Client: The target is a Rap1a immunity protein domain-containing protein from Mesorhizobium.

Target sequence: MQSVGTAIALVIVSVGTAGADGKSSREAYDTCLTDGMVKFKDLCEPADQIAEAVVIGCNPQLYSLLTFLEHLKVSDLVKLAAQARHTKADQIMSLLLEYRLQHPCQ

Starting nanobody, numbered sequentially along the chain: QVQLVETGGGLVQAGGSLRLSCATSGFISSSDEAGWYRQAPGKERELVASIFFDDIILYADSVKGRFTISRDNAKNTISLEMNSLKPDDTAVYYCNIFDMDTGRRSNWGQGTQVTVSS

The two are predicted to dock like this:
């Protein structure tokens, strides 16, 4: 039984390791983030709150992707997940703010 | 199949700096995960720094702010810049890559010794 993989799987059971390999799992995470951003792009909520909601909604895909890093301790994987969410939330917030320059909220 | 060679280790005084390099025999994709690990005598190998796709980076708490991981995909190299070195940083340092295209990890290399004297 893979101790690290088991712990990650328990956290993200709903995704069930969507990809058979690391590449497809990464694409699933990227697609989840893109779909979330597009779905909410025209909402007038604060951009940081939309970005946070999008990255949290993609946690299953993120954790499925991280199961491929089996040599990392669970504590390191938790930290890496947090860093990934932070990095992606910043990127999404920046894109939303740029979008709003061309599409002002009413 | 990726082969890894670590270089750049040596003996340095506390407070000094070193730059480690990891040369790979194959192409490093921007999507690959790469990491630096270290093992001191009598201790388990531990993660020092990891660089993930889109330059998502994790540092061990003990090195955060002092070490910088980077990669140069054009040169097929992964580097670790180590500043403000402490005797506790003494270890053999190894790099490792997860190849997202094949789903395989590289084998561990010989590593490079870093020794920090007080």
């Amino acid at each position: 039984m893979q101790s690290v993989g088991t712990a990650i799987a328990l956290v993200i059971v709903s995704v069930g390791t969507a990809g058979a390999d690391g590449k497809s799992s990464r694409e699933a995470y990227d697609t989840c983030l893109t779909d979330g951003m597009v779905k909410f792009k025209d909402l007038c909520e604060p951009a940081d709150q939309i970005a946070e909601a999008v990255v949290i909604g993609c946690n299953p895909q993120l954790y499925s992707l991280l199961t491929f890093l089996e040599h990392l301790k669970v504590s390191d994987l938790v930290k890496l997940a947090a860093q990934a969410r932070h990095t992606k939330a910043d990127q999404i917030m920046s894109l939303l703010l740029e979008y709003r320059l061309q599409h002002p909220c009413q | 199949q990726v082969q890894l060679v670590e270089t750049g280790g040596g003996l340095v005084q506390a407070g000094g700096s070193l730059r480690l390099s990891c040369a790979t025999s194959g192409f490093i994709s921007s999507s690959d995960e790469a990491g630096w690990y270290r093992q001191a005598p009598g201790k388990e190998r531990e993660l020092v720094a990891s660089i993930f796709f889109d330059d998502i980076i994790l540092y061990a708490d003990s090195v955060k702010g002092r070490f910088t991981i980077s990669r140069d995909n054009a040169k097929n190299t992964i580097s670790l810049e180590m500043n403000s070195l402490k005797p506790d940083d003494t270890a053999v340092y190894y790099c490792n890559i997860f190849d997202m295209d094949t789903g395989r990890r590289s084998n561990w290399g010989q590593g490079t010794q870093v020794t920090v004297s007080s």

Consultant: However plausible, the structures and binding effects here are computed predictions, not measurements.

Client: The first trial is F98A, in the binder's CDR3, where phenylalanine rests against target F68. Could it boost binding?

Consultant: No, predicted binding stays level. Alanine just grazes target H71, and binder D55 takes over from D54 in a salt bridge to target K88. The ring seems dispensable. The starting sequence remains the working design, which changes only when a trial improves on it.

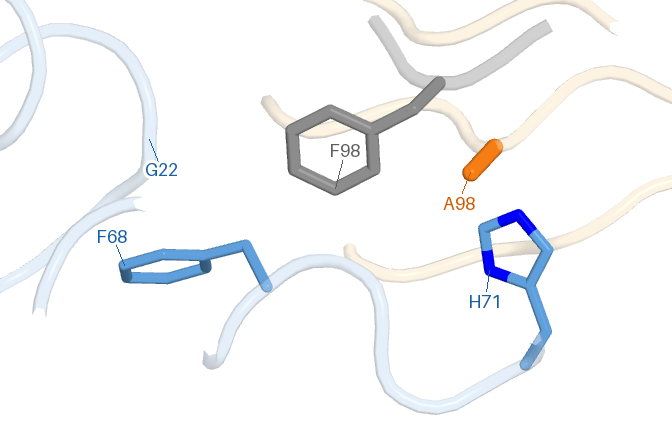
F98A near target G22, F68 and H71, with the old side chain gray, the new one orange and target residues blue. The close-ups each come from a single predicted structure, whose polar contacts are dashed; the description keeps to bonds found in a majority of the models.

Client: Binder E33, in CDR1, touches target L69, while M100, in CDR3, meets target G22 and L65. Would E33V with M100Q mature affinity?

Consultant: No, predicted affinity erodes, and no reliable pose emerges. Polar glutamine may suit the leucine surface less than methionine does, but either mutation could be responsible.

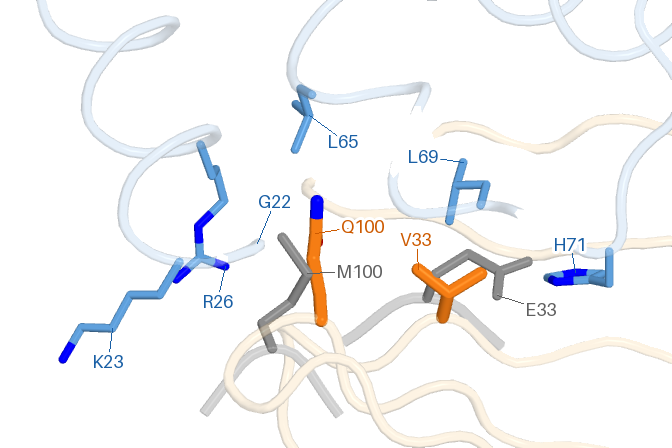
M100Q and E33V with target G22, L65 and L69.

Client: Binder L58, in CDR2, lies against target D76, K79 and L80, and R105, in CDR3, hydrogen-bonds to target H71. With L58E and R105Y, is the complex more or less stable?

Consultant: Much less stable, by prediction, with no trustworthy pose. Glutamate would bring negative charge near an aspartate and a leucine, which seems unfavorable, though losing the arginine may also matter.

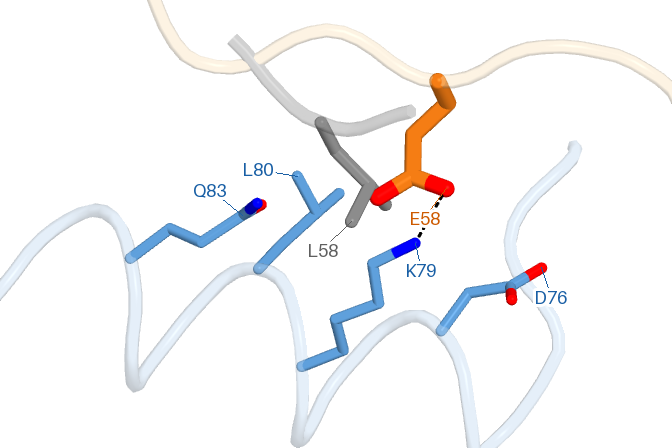
L58E beside target D76, K79, L80 and Q83.

Client: Binder F53, in CDR2, contacts target R26, Y29 and L65. What is the impact of F53G together with L58K, beside target L80, and F98V, beside target F68?

Consultant: Computed binding strength decreases sharply, leaving the binder's placement uncertain. Glycine removes a broad packing surface and loosens the loop, while lysine may repel target K79. Their effects cannot be separated here.

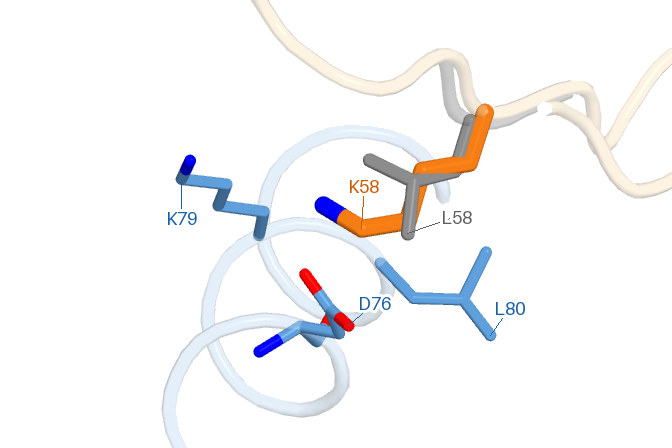
L58K laid onto the earlier design's pose, with target D76, K79 and L80.

Client: Binder F52, in CDR2, sits against target L65, L66 and L69. What does F52R do to affinity when paired with F98W, next to target F68?

Consultant: It greatly reduces predicted affinity, and no dependable structure results. A cluster of leucines offers nothing to offset arginine's charge, which is a plausible cause, although the bulkier tryptophan could contribute.

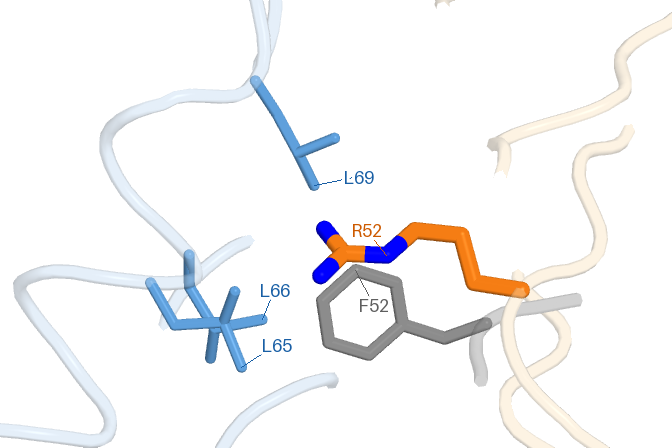
F52R against target L65, L66 and L69.

Client: Binder I56, in CDR2, lies along a target helix at Q83, A84 and T87. Would I56S strengthen the grip?

Consultant: No, the modelled grip is far weaker, with no clear pose. As a lone mutation, this pins the loss on position 56. Small, polar serine probably cannot cover the helix face as the branched hydrocarbon of isoleucine does.

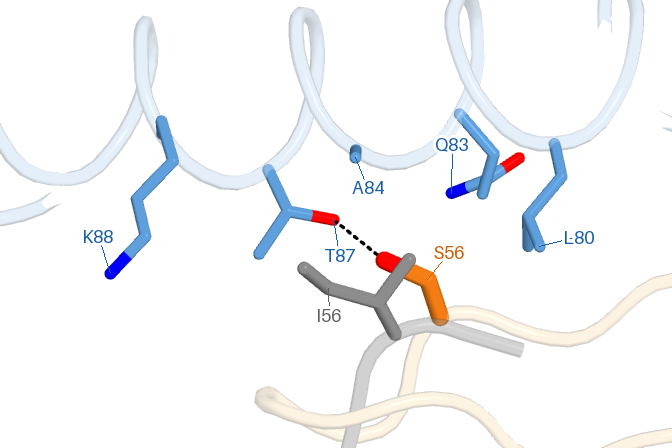
I56S with target Q83, A84 and T87.

Client: Binder F52 and L58 both touch target leucines, while D101, in CDR3, only brushes target K23. Could F52I, L58I and D101Y boost binding?

Consultant: No, binding is expected to fall steeply, and the new contacts are unresolved. Both isoleucines remain hydrophobic, so shape may matter as well as greasiness, but the tyrosine could also be at fault.

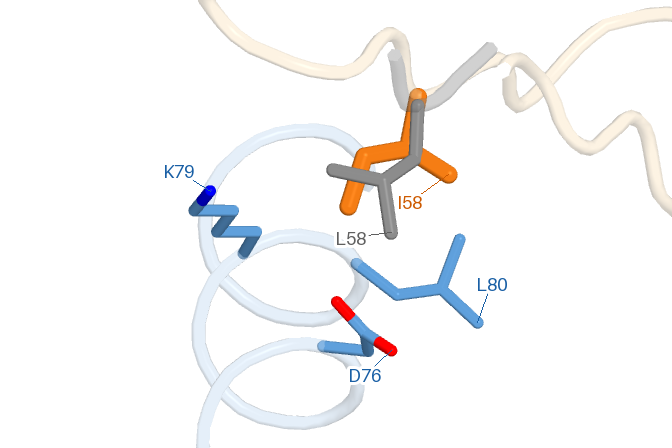
L58I near target D76, K79 and L80.

Client: Binder D54, in CDR2, forms a salt bridge with target K88 but sits near the like charge of target D30. Would D54N count as affinity-maturing?

Consultant: No, predicted affinity stays flat. Asparagine makes no lasting contact, while binder D55 pairs with target K88 and hydrogen-bonds to target Q91. The neighboring aspartate apparently compensates for the lost bridge.

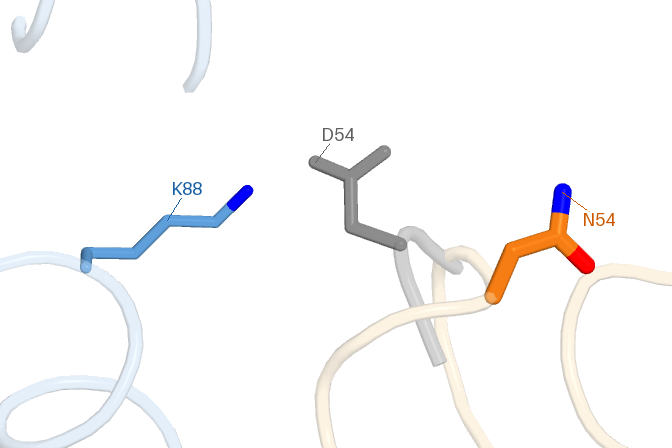
D54N with target K88.

Client: Binder I56 and L58 line the target helix bearing L80 and A84, and M100 meets target G22 and L65. Would I56T, L58W and M100V make the complex more or less stable?

Consultant: Far less stable in the prediction, which settles on no pose. Threonine adds polarity, tryptophan adds bulk and valine shortens the reach, and any of these might spoil the fit.

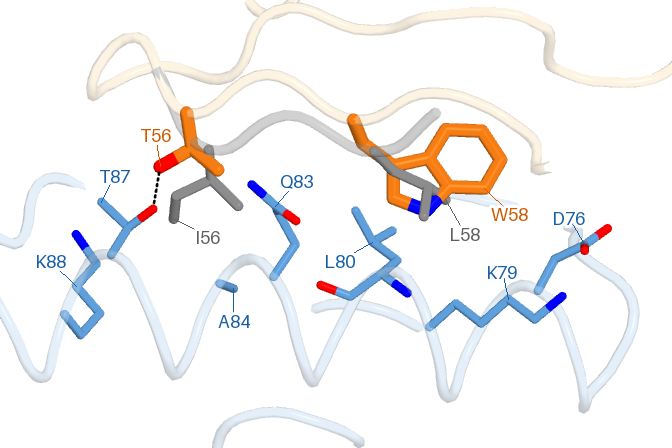
I56T and L58W with target K79, L80, Q83, A84 and T87.

Client: Binder I57, in CDR2, skims target Q83, and F98 leans on target F68. How do I57V and F98H affect binding strength?

Consultant: Computed strength is essentially unaffected. Valine still skims Q83. Histidine hydrogen-bonds to the backbone of target F68 and touches L69 and H71, while binder D55 again replaces D54 at target K88. The new hydrogen bond may only repay the cost of taking polar groups out of water.

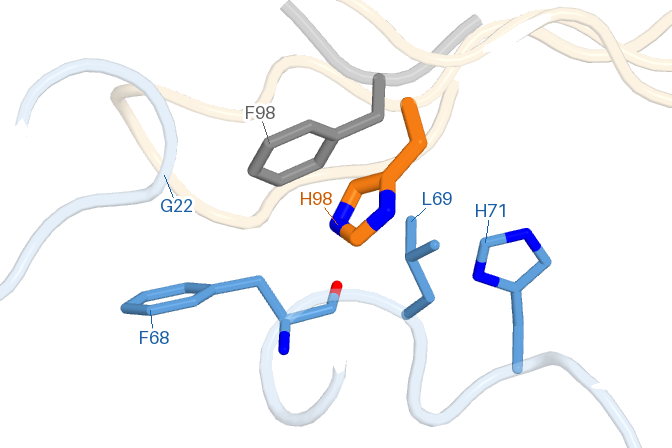
F98H among target G22, F68, L69 and H71.

Client: Binder I56 covers target A84 and T87, and L58 covers target K79 and L80. What do I56T and L58K do to affinity?

Consultant: They reduce predicted affinity severely, with no credible pose. Both make the surface facing this helix more polar, which probably costs hydrophobic packing, though neither is tested alone.

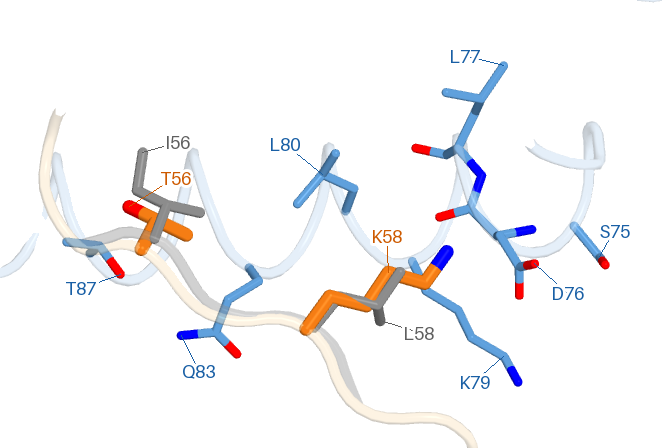
I56T and L58K laid onto the earlier design's pose, with target D76, K79, L80, Q83 and T87.

Client: Binder F52 faces the target's leucine cluster, and L58 faces target D76, K79 and L80. Would F52R with L58R tighten the grip?

Consultant: No, the predicted grip weakens greatly, and the arrangement is uncertain. Arginine could in principle pair with target D76, but burying two charges against leucines likely costs much more than that would return.

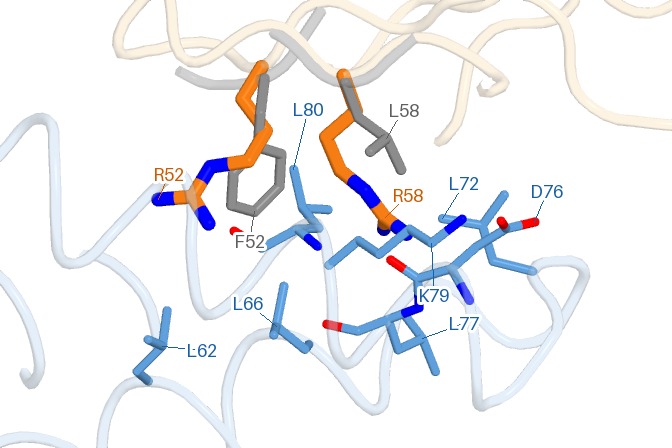
F52R and L58R laid onto the earlier design's pose, with target L66, L72, D76, K79 and L80.

Client: Binder E33 and F52 share contact with target L69, and I57 lightly touches target Q83. Could E33H, F52V and I57H boost binding?

Consultant: No, modelled binding drops heavily, without a reliable pose. Valine may be too small to replace the ring against the leucines, although the two histidines cloud that reading.

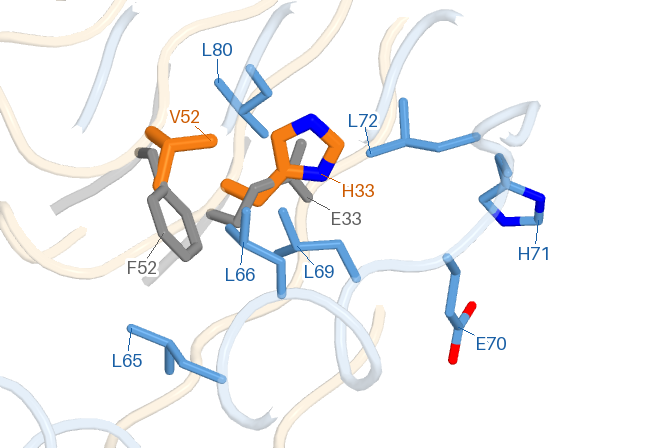
F52V and E33H with target L65, L66, L69 and H71.

Client: Would I56D alone, where binder isoleucine meets target Q83, A84 and T87, mature affinity?

Consultant: No, computed affinity erodes. Despite the nearby positive charge of target K88, no convincing pose appears. As with serine, lost nonpolar packing is the likely cause, though the contacts do not explain why aspartate does less harm.

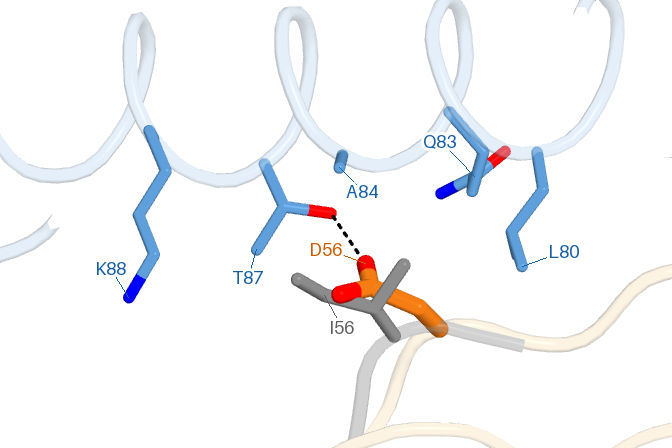
I56D near target Q83, A84, T87 and K88.

Client: Binder E33 rests on target L69, while T102, in CDR3, has no persistent target contact. With E33T and T102G, is the complex more or less stable?

Consultant: More stable, by prediction, so both enter the working design. Threonine only grazes L69, and glycine makes no regular contact. Binder F52 trades target L65 for L72, F53 gains target L66, and D101 forms a salt bridge with target R26, while R105 stops packing against target H71. Removing a charge beside leucine may help, as may a more flexible CDR3.

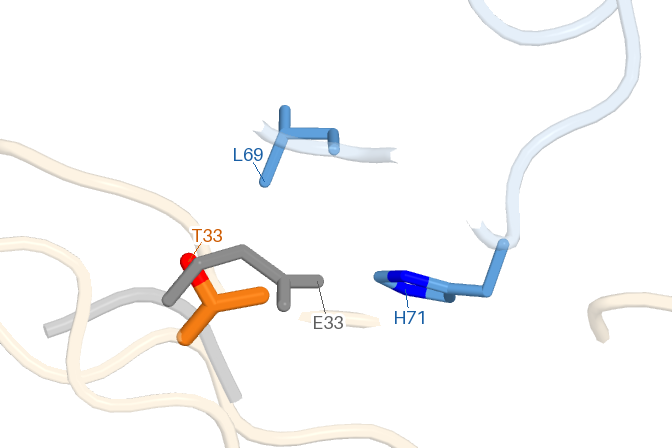
E33T beside target L69 and H71.

Client: In this working design, CDR1 residue S30 has no stable contact, S31 brushes target R26, and F98 only skims target F68 and L69. What is the impact of S30D, S31A and F98Y?

Consultant: Predicted binding strength increases, and all three are carried forward. Contacts at positions 30 and 31 stay as they were. Tyrosine hydrogen-bonds to the backbone of target F68 and E70 and lies against L69 and H71. Binder R104 gains a salt bridge to target E70, while Y37 loses a hydrogen bond to target H71. A ring that both packs and reaches the backbone is an appealing explanation, but this trial does not isolate it.

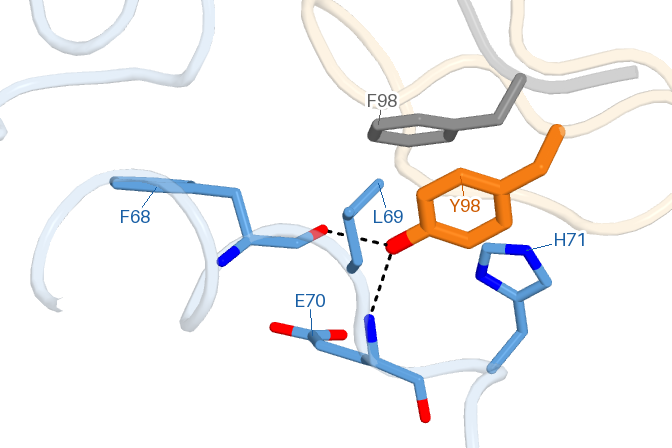
F98Y with target F68, L69, E70 and H71.

Client: Binder F53 now touches target R26, Y29, L65 and L66, and Y98 holds those backbone bonds. Would F53I with Y98K strengthen the grip?

Consultant: No, the computed grip is much weaker. Isoleucine keeps only target R26. Lysine forms a salt bridge with target E70, but binder R104 loses its own, and the tyrosine's bonds disappear. One exchanged charge pair probably cannot make up for two rings.

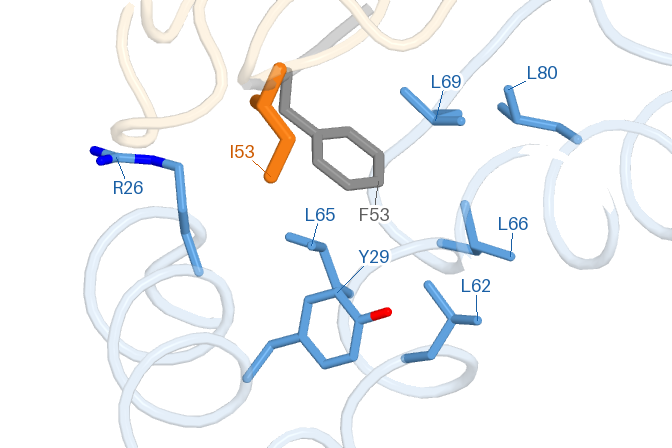
F53I with target R26, Y29, L65 and L66.

Client: Binder D54 still bridges to target K88 and lies close to target D30. What does D54H do to affinity?

Consultant: It raises predicted affinity and joins the working design. Histidine just brushes target R26. Binder D55 engages target K88 and Q91, F53 shifts from target L66 to L69, and D101 loses its bridge to target R26. Relieving repulsion may help, but asparagine also did that without benefit in the earlier design, so the contacts do not fully explain the gain.

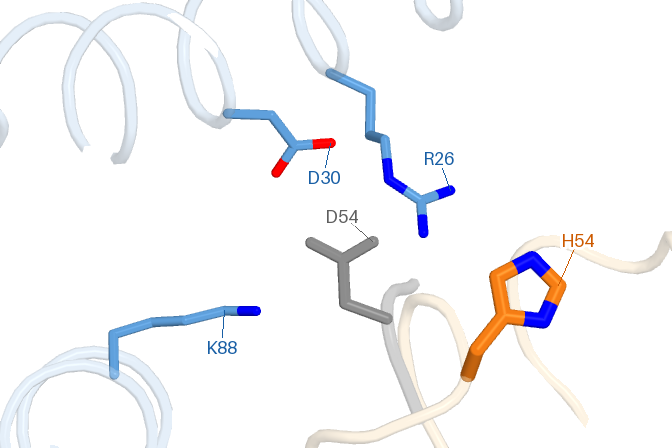
D54H near target R26, D30 and K88.

Client: Which design is best overall?

Consultant: The one carrying S30D, S31A, E33T, D54H, F98Y and T102G, which has a confidently modelled interface and is predicted to bind far better than the start.

Its sequence: QVQLVETGGGLVQAGGSLRLSCATSGFISDADTAGWYRQAPGKERELVASIFFHDIILYADSVKGRFTISRDNAKNTISLEMNSLKPDDTAVYYCNIYDMDGGRRSNWGQGTQVTVSS

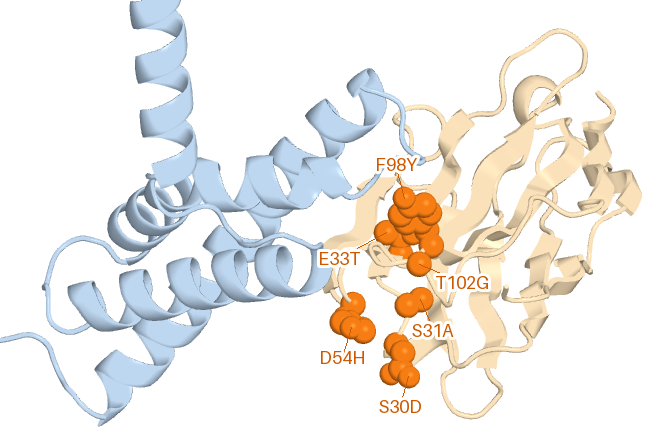
The whole final complex, with the target pale blue, the binder pale orange and side chains that differ from the start as orange spheres.

Client: What does this target want from a binder?

Consultant: The predictions favor a hydrophobic CDR2 core: aromatic F52 and F53 against the target's leucine-rich surface, and aliphatic I56 and L58 along its helix from K79 to K88. The evidence is cleanest for I56, since the others change only alongside further mutations. In CDR3, they favor M100 against target L65, F68 and L69, and Y98 bonding to the backbone of target E70.

Around that core, they favor matched charges, with binder D55 at target K88 and framework E44 at target K73, along with histidine at binder position 54 and the pairing of T33 with G102. They argue against shrinking the CDR2 rings or putting polar or charged side chains at binder positions 52, 56 and 58.